# Reading side-chain swaps in a minibinder for a perlucin-like protein

The target is perlucin-like protein isoform X1, from Pectinidae: MASITKWIGLFVLIGCADACLDGWIKHGDECFLFSHNQITWTEAMDMCQFFDSKLAEPQTAELDGFIGKQAVKNHRKYWLGGTDIMHEGHWIWMSNLEAITYTNWHAPDPNNGNQGEDCLLSNWFGIGGWADGECEWKEYYICQRMDESVGSGIIG

The starting design is a minibinder of 86 residues: MDILKEALKKKDSKNPTIQYLVFNVLFQYFFKLAKDSDDENAKKLIKLLAEYLKSKNPYYIDDFIKEVKKNPGFYRKVVKSVFLSQ

The predicted pose of the binder on its target:
């Protein structure tokens, strides 16, 4: 009885168990999925939501460096969670609708808000950094979520 | 920048990507209000938005806006900010 209860408690607390789901990469207190399929930006938003996560939002040079380095290693371009669709030239992160302050644009990007390139990409040029792209393009994507075993105070 | 006002300027767009983003902005605003509220009407509206996300039924945005406008007493200040601030 006690060992079964202890075992069941462990599975019930999987949200607080080991850090990242199989196939996700741990970085700091977070888990990241670098996708193996290419879809549109809004489809990527939906897929990350399905995984109880968000499109990645590298708001610091440290996190952006991790994402860019991994993207270069994978030789892939990735959707990120930023857009300027709501107001041309004003880039926001979708998770909180706040203006993007840390940037890593590959110059001269973003240089064309009027050509319908309104969604944020990592590693477009193969050396890290950011570019804008058409939201209807099919690209790989990165999902980001908290490592629940670290962030949950409820179970402590 | 008031992203809610910017989204409302685009609410009648026929572009599916813009429609998705307008919905997402509306959902975030109503969820933020409902998560700390005992207001059952707010919880019902958030549940309706969650059903849209689950079903992907394209008419839920129009129905959500229609239901909010029918009963401005649910969240008078927010309804004025969201739908009348134009």
């Amino acid at each position: 009885m006690a060992s079964i209860t202890k075992w069941i408690g462990l599975f019930v607390l999987i949200g607080c168990a080991d850090a990242c789901l199989d196939g996700w990469i741990k970085h700091g207190d977070e888990c990241f999925l670098f996708s193996h399929n290419q879809i549109t930006w809004t489809e990527a938003m939906d897929m990350c939501q399905f995984f109880d996560s968000k499109l990645a939002e590298p708001q610091t040079a440290e996190l952006d460096g991790f994402i860019g380095k991994q993207a270069v290693k994978n030789h892939r371009k990735y959707w990120l969670g930023g857009t300027d669709i709501m107001h041309e030239g004003h880039w926001i992160w979708m998770s909180n609708l706040e203006a993007i302050t840390y940037t890593n644009w590959h110059a001269p990007d973003p240089n064309n808000g009027n050509q319908g390139e309104d969604c944020l990409l990592s590693n477009w040029f193969g050396i890290g950094g950011w570019a804008d792209g058409e939201c209807e393009w099919k690209e790989y994507y990165i999902c980001q979520r908290m490592d629940e075993s670290v962030g949950s105070g409820i179970i402590g | 920048m008031d992203i809610l006002k910017e989204a409302l300027k685009k609410k009648d767009s026929k572009n599916p990507t813009i429609q998705y983003l307008v919905f997402n902005v509306l959902f975030q605003y109503f969820f933020k209000l409902a998560k700390d509220s005992d207001d059952e009407n707010a919880k019902k509206l958030i549940k309706l938005l969650a059903e849209y996300l689950k079903s992907k039924n394209p008419y839920y945005i129009d129905d959500f806006i229609k239901e909010v406008k029918k009963n401005p007493g649910f969240y008078r200040k927010v309804v004025k900010s969201v739908f009348l601030s134009q």

The site on the target centers on a nonpolar patch formed by Trp41, Ile85, Met86, Met94 and Leu97, with the polar Thr42, Asp46, His87 and Glu136 nearby. The binder's second helix lies across this patch, while its first helix meets the target loop running from Met86 to Ile92.

All structures and binding effects described here are computed, and none is measured. Each design is made from the parent, the best design so far, and compared with it.

## Design 1: L21V

Problem: Binder Leu21, in the second helix, rests against target Trp41, Ile85, Met86 and Met94. What happens when it shrinks to valine?

Solution: The swap is computed to be favorable, and this design becomes the parent. Val21 keeps the same partners, and neighboring binder Val22 now reaches target Met86. The shorter side chain probably lets the helix settle more closely against the patch.

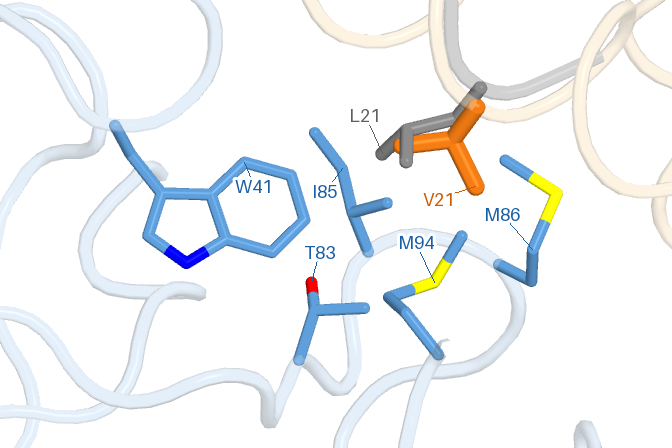
L21V beside target Trp41, Thr83, Ile85, Met86 and Met94, with the old side chain gray, the new one orange and target residues blue. Here and below, any dashes link polar atoms that lie close in one sampled model; only those that persist from model to model count as bonds in the text.

## Design 2: Q28R

Problem: Farther along that helix, binder Gln28 hydrogen-bonds to the backbone of target Met94 and leans on Leu97. How does arginine compare?

Solution: It is computed to be unfavorable, so Gln28 stays. Arg28 keeps those contacts and adds a bond to the backbone of target Ser95, but binder Ile3 leaves target Ile92, and binder Tyr20 sits less snugly against target Asp46. These losses may outweigh the local gain.

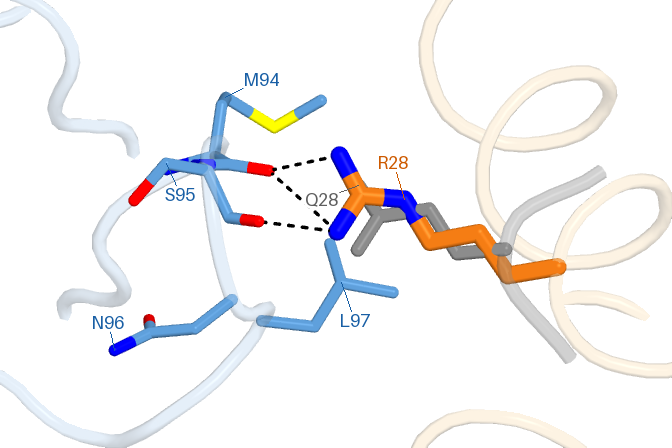
Q28R beside target Met94, Ser95, Asn96 and Leu97.

## Design 3: K54T

Problem: Binder Lys54, in the third helix, has no lasting contact with the target. Does threonine make a difference?

Solution: The computed effect is about neutral, and the parent is kept. Thr54 finds no partner either, which likely explains why the lost charge and length matter so little.

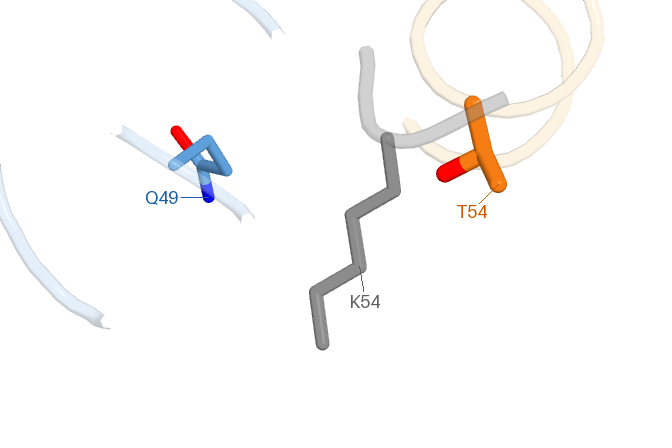
K54T with target Gln49.

## Design 4: V21T

Problem: Binder Val21 sits among target Trp41, Ile85, Met86 and Met94. What follows from threonine, which has a similar shape but a hydroxyl in place of one methyl?

Solution: This swap is computed to be strongly unfavorable, and Val21 remains. The binder adopts a different pose, in which Thr21 hydrogen-bonds to target Thr42 and touches Trp41, Ile85 and Cys135, leaving both methionines. A hydroxyl is costly to bury without a partner, so the original seat probably needs a nonpolar group.

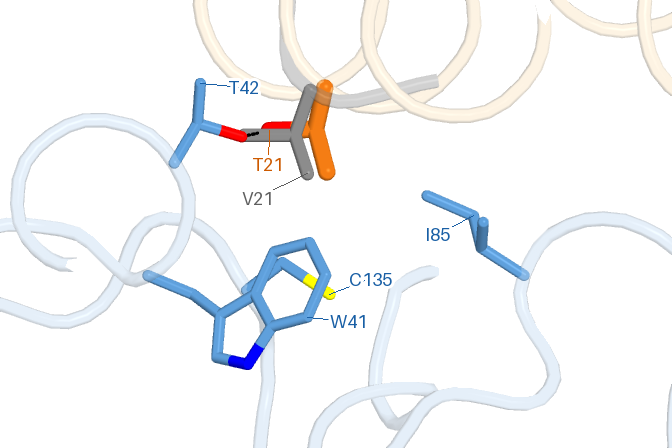
V21T near target Trp41, Thr42, Ile85 and Cys135, with the old binder laid onto the new pose.

## Design 5: I18V

Problem: Binder Ile18, early in the second helix, lies against target Ile85. What does trimming it to valine do?

Solution: The prediction is essentially unchanged, and Ile18 is retained. Val18 still meets target Ile85, suggesting that isoleucine's extra carbon contributes little.

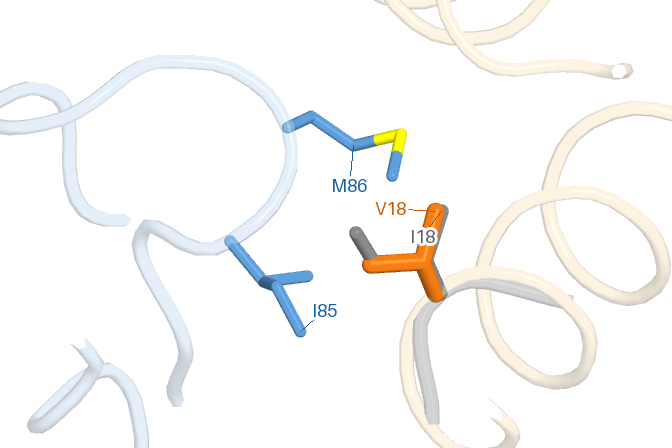
I18V beside target Ile85 and Met86.

## Design 6: A7G

Problem: In the first helix, binder Ala7 only grazes target Met86. What happens when glycine takes away its methyl group?

Solution: The computed effect is favorable, making this the new parent. Gly7 forms a backbone-to-backbone hydrogen bond with target Met86. Binder Lys10 trades its contact with Met86 for a bond to the backbone of target Ile85, and binder Val25 gains target Met86 and Met94. Binder Met1 and Thr17 lose target His90 and Ile85, respectively. Glycine usually costs helix stability, but here it seems to repay that by letting the backbones approach.

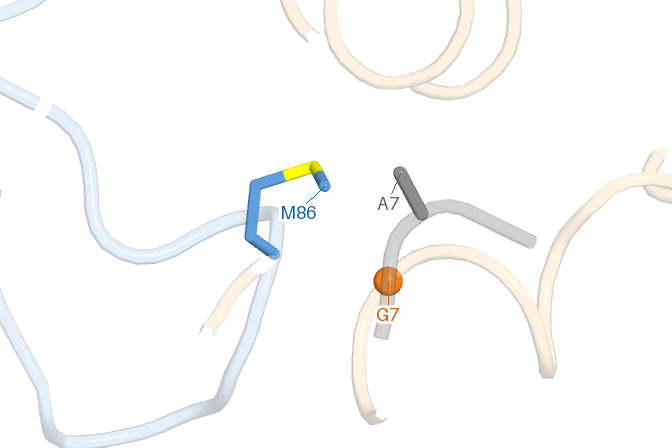
A7G beside target Met86.

## Design 7: K10I and V25S

Problem: Binder Lys10 bonds to the backbone of target Ile85, while binder Val25 touches target Met86, Met94 and Leu97. How does the design fare with isoleucine at 10 and serine at 25?

Solution: Together the swaps are computed to be strongly unfavorable, and neither is kept. The binder can no longer be placed reliably on the target. Isoleucine's side chain cannot donate a hydrogen bond, and serine is a poor match for nonpolar neighbors, so either or both could be responsible.

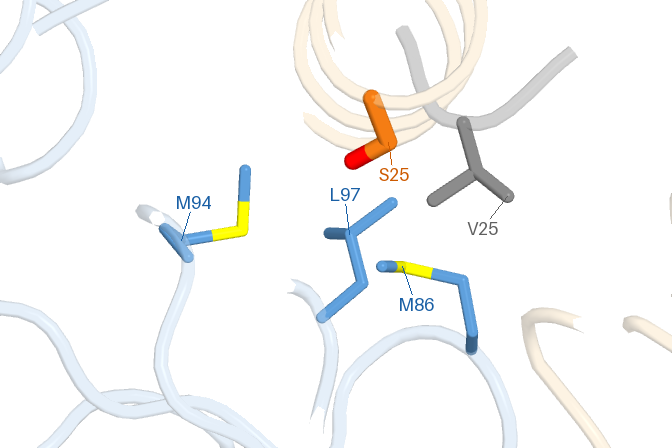
V25S with target Met86, Met94 and Leu97.

## Design 8: N24Q

Problem: Binder Asn24, midway along the second helix, rests on target Met94. What if glutamine extends its amide by one carbon?

Solution: The extension is computed to be strongly unfavorable, so Asn24 stays. Gln24 merely brushes target Met45, Gln49 and Met94. Binder Gly7 loses its backbone bond, and binder Val25 loses target Met94. New contacts from binder Lys10 to the target Met86 backbone and from binder Tyr20 to target Asp46 apparently do not compensate. The longer side chain may disturb the close fit.

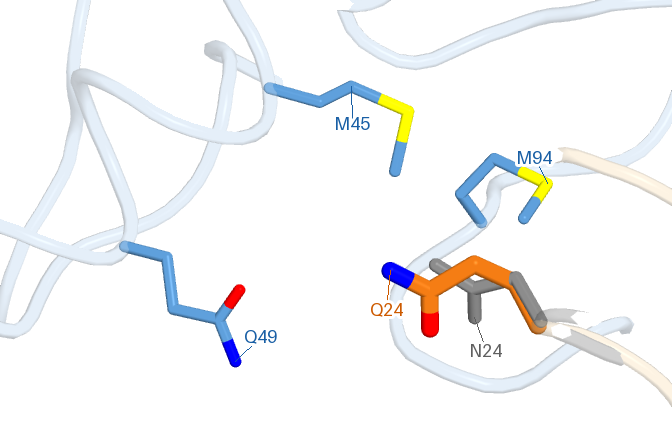
N24Q near target Met45, Gln49 and Met94.

## Design 9: I18F

Problem: In the current parent, binder Ile18 makes only light contact with target Ile85. How does a phenylalanine ring compare?

Solution: It comes out as unfavorable in the computation, and the parent stands. Phe18 lies against target Ile85 and Met86, and binder Thr17 and Val21 also gain contacts. However, binder Gly7 loses its backbone bond and binder Val25 loses target Met94, as with N24Q. The ring may prop open another part of the interface.

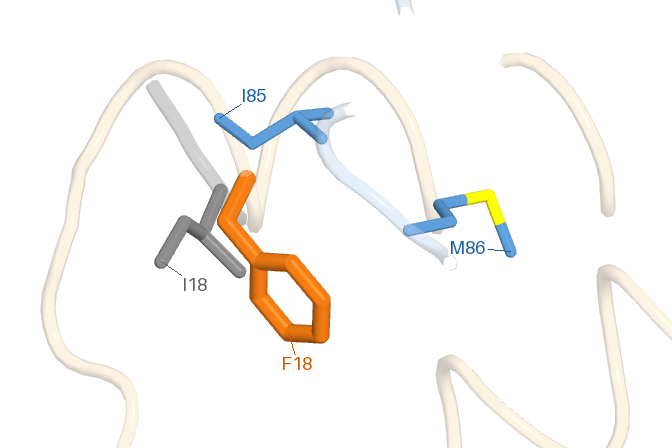
I18F beside target Ile85 and Met86.

## Design 10: V82I and F83K

Problem: Binder Val82 and Phe83, in the fifth helix, have no persistent target partners. What comes of swapping them for isoleucine and lysine?

Solution: The pair is computed to be favorable, and both swaps enter the parent. Neither new residue engages the target steadily, so the contacts do not explain the gain, and neither swap can be credited alone.

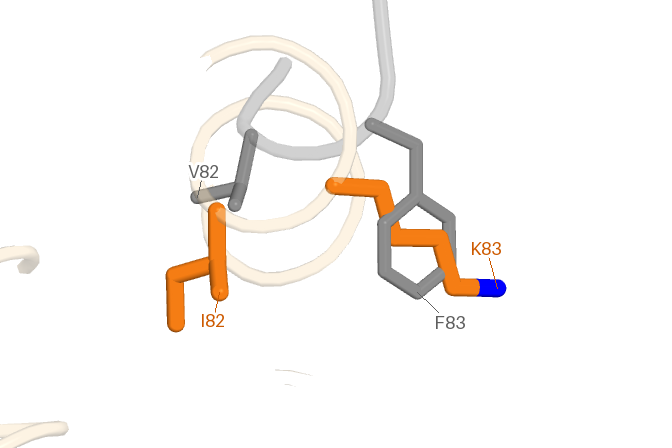
V82I and F83K, with no target residue close enough to be drawn.

## Design 11: G7L and Y20R

Problem: Binder Gly7 bonds to the target Met86 backbone, while binder Tyr20 touches target Thr42 and Met45 and hydrogen-bonds to Asp46. What do leucine at 7 and arginine at 20 bring?

Solution: The computed result is strongly unfavorable, and both swaps are dropped. Arg20 keeps target Thr42 and forms a salt bridge with Asp46, but loses Met45. Leu7 touches target Met86 without the backbone bond. The pose shifts, and contacts along the first helix rearrange, with binder Ile3 leaving target His87 and Ile92. Bulk at position 7 may displace that helix, though the swaps are not tested separately.

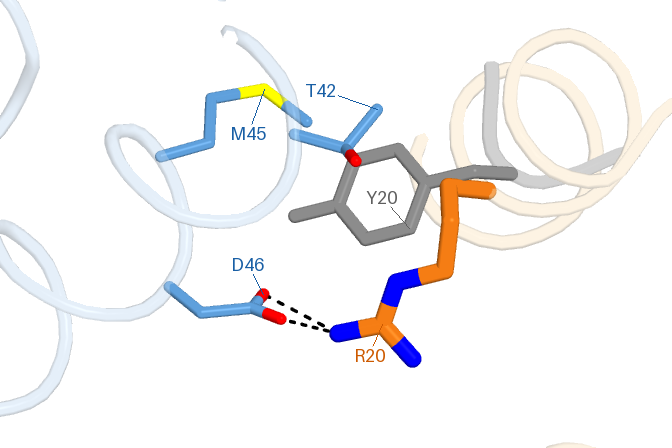
Y20R beside target Thr42, Met45 and Asp46.

## Design 12: K56Y

Problem: From a binder loop, Lys56 touches and hydrogen-bonds to target Thr42 and forms a salt bridge with Asp46. What is the effect of tyrosine here?

Solution: Tyrosine is computed to be strongly unfavorable, so Lys56 remains. Tyr56 holds no stable contact with the target. Lysine's flexible, positively charged side chain probably suits this acidic spot in a way that a neutral ring cannot.

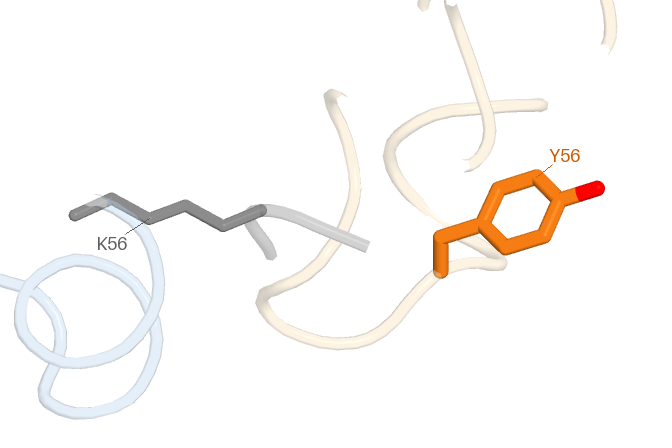
K56Y with the old binder laid onto the new pose and no target residue close enough to be drawn.

## Design 13: Y20H

Problem: Binder Tyr20 lies across target Thr42 and Met45 and bonds to Asp46. How does histidine, a smaller polar ring, perform?

Solution: The swap is computed to be unfavorable, and the parent keeps Tyr20. His20 retains target Thr42 and the bond to Asp46 but, like arginine, misses Met45. Tyrosine's advantage may be that it covers the methionine while also reaching the acid.

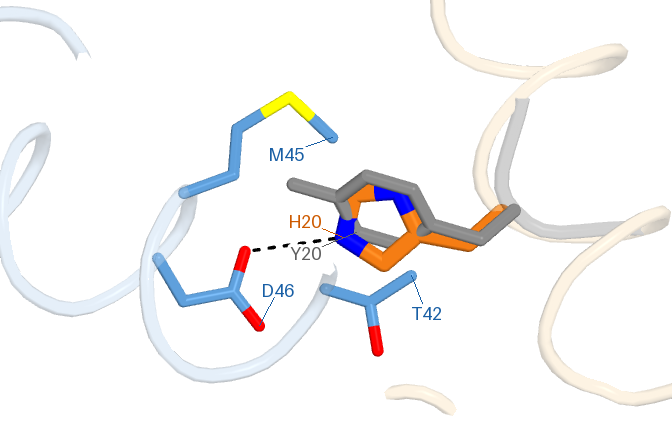
Y20H beside target Thr42, Met45 and Asp46.

## Design 14: G7V and V21L

Problem: Binder Gly7 bonds to the target Met86 backbone, and binder Val21 sits on the nonpolar patch. What happens with valine at 7 and leucine back at 21?

Solution: This combination is computed to be strongly unfavorable and is set aside. The pose shifts, with Leu21 keeping the same partners and Val7 touching target Met86 without the backbone bond. Both swaps plausibly contribute, since the smaller residue is favored at each position in designs 1 and 6.

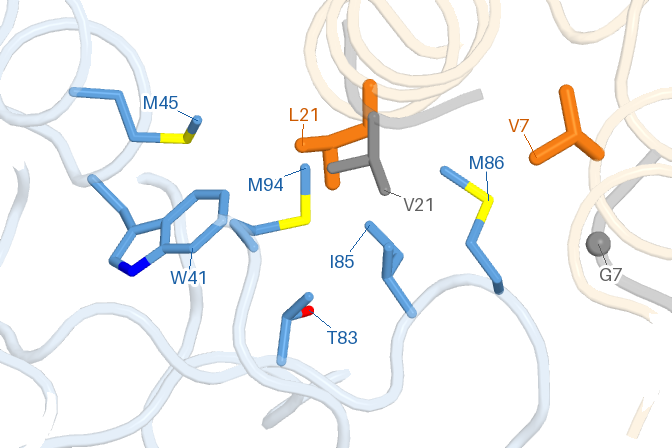
V21L and G7V with target Trp41, Met45, Thr83, Ile85, Met86 and Met94.

## Design 15: N15L

Problem: Binder Asn15, in the loop before the second helix, makes glancing contact with target Glu136. What does leucine change?

Solution: The computed effect is strongly unfavorable, and Asn15 stays. Leu15 has no regular target partner, and the pose shifts. Binder Tyr20 moves against target Asp46, but binder Ile3 loses target His87 and Ile92, and binder Glu6 also parts from His87. Asparagine often caps the start of a helix, so it may help position the contacting helices here.

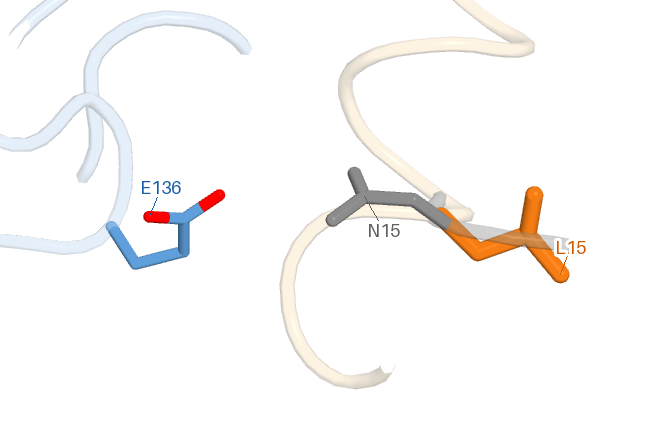
N15L near target Glu136.

## The final design

The best overall is design 10, which carries A7G, L21V, V82I and F83K and is computed to be far more favorable than the start, with a confidently predicted interface.

Its sequence is: MDILKEGLKKKDSKNPTIQYVVFNVLFQYFFKLAKDSDDENAKKLIKLLAEYLKSKNPYYIDDFIKEVKKNPGFYRKVVKSIKLSQ

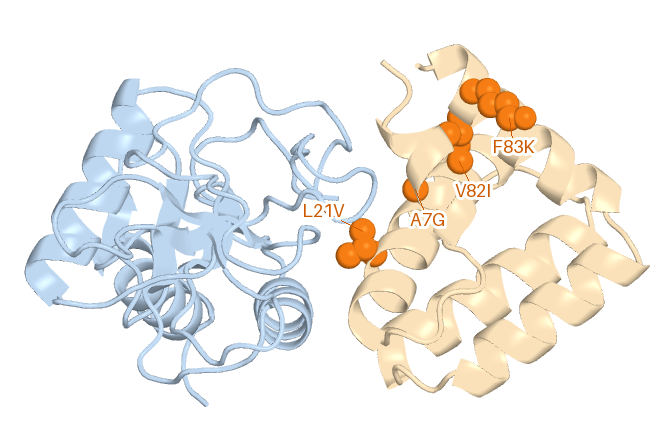
The whole final complex, with the target pale blue, the binder pale orange and side chains that differ from the start as orange spheres.

## What this target wants from a binder

The predictions favor a helix that presents compact nonpolar side chains to the target's patch. At binder position 21, valine suits target Trp41, Ile85, Met86 and Met94 better than larger leucine or polar threonine. Binder Val25 and Tyr29 extend this surface to target Leu97, although neither is tested alone. Binder position 18 accepts isoleucine or valine, while Asn24 and Gln28 are preferred to the longer replacements tried. On the first helix, glycine at 7 appears to let its own backbone and binder Lys10 bond to the target loop's backbone.

Around target Thr42 and Asp46, the predictions favor binder Tyr20, with its ring and hydroxyl, and the positive charge of binder Lys56. They also favor keeping binder Asn15, despite its faint contact. They argue against a polar group in the nonpolar center, added bulk where the chains come close, and swaps that win a local contact at the expense of the first helix's hold on the target loop.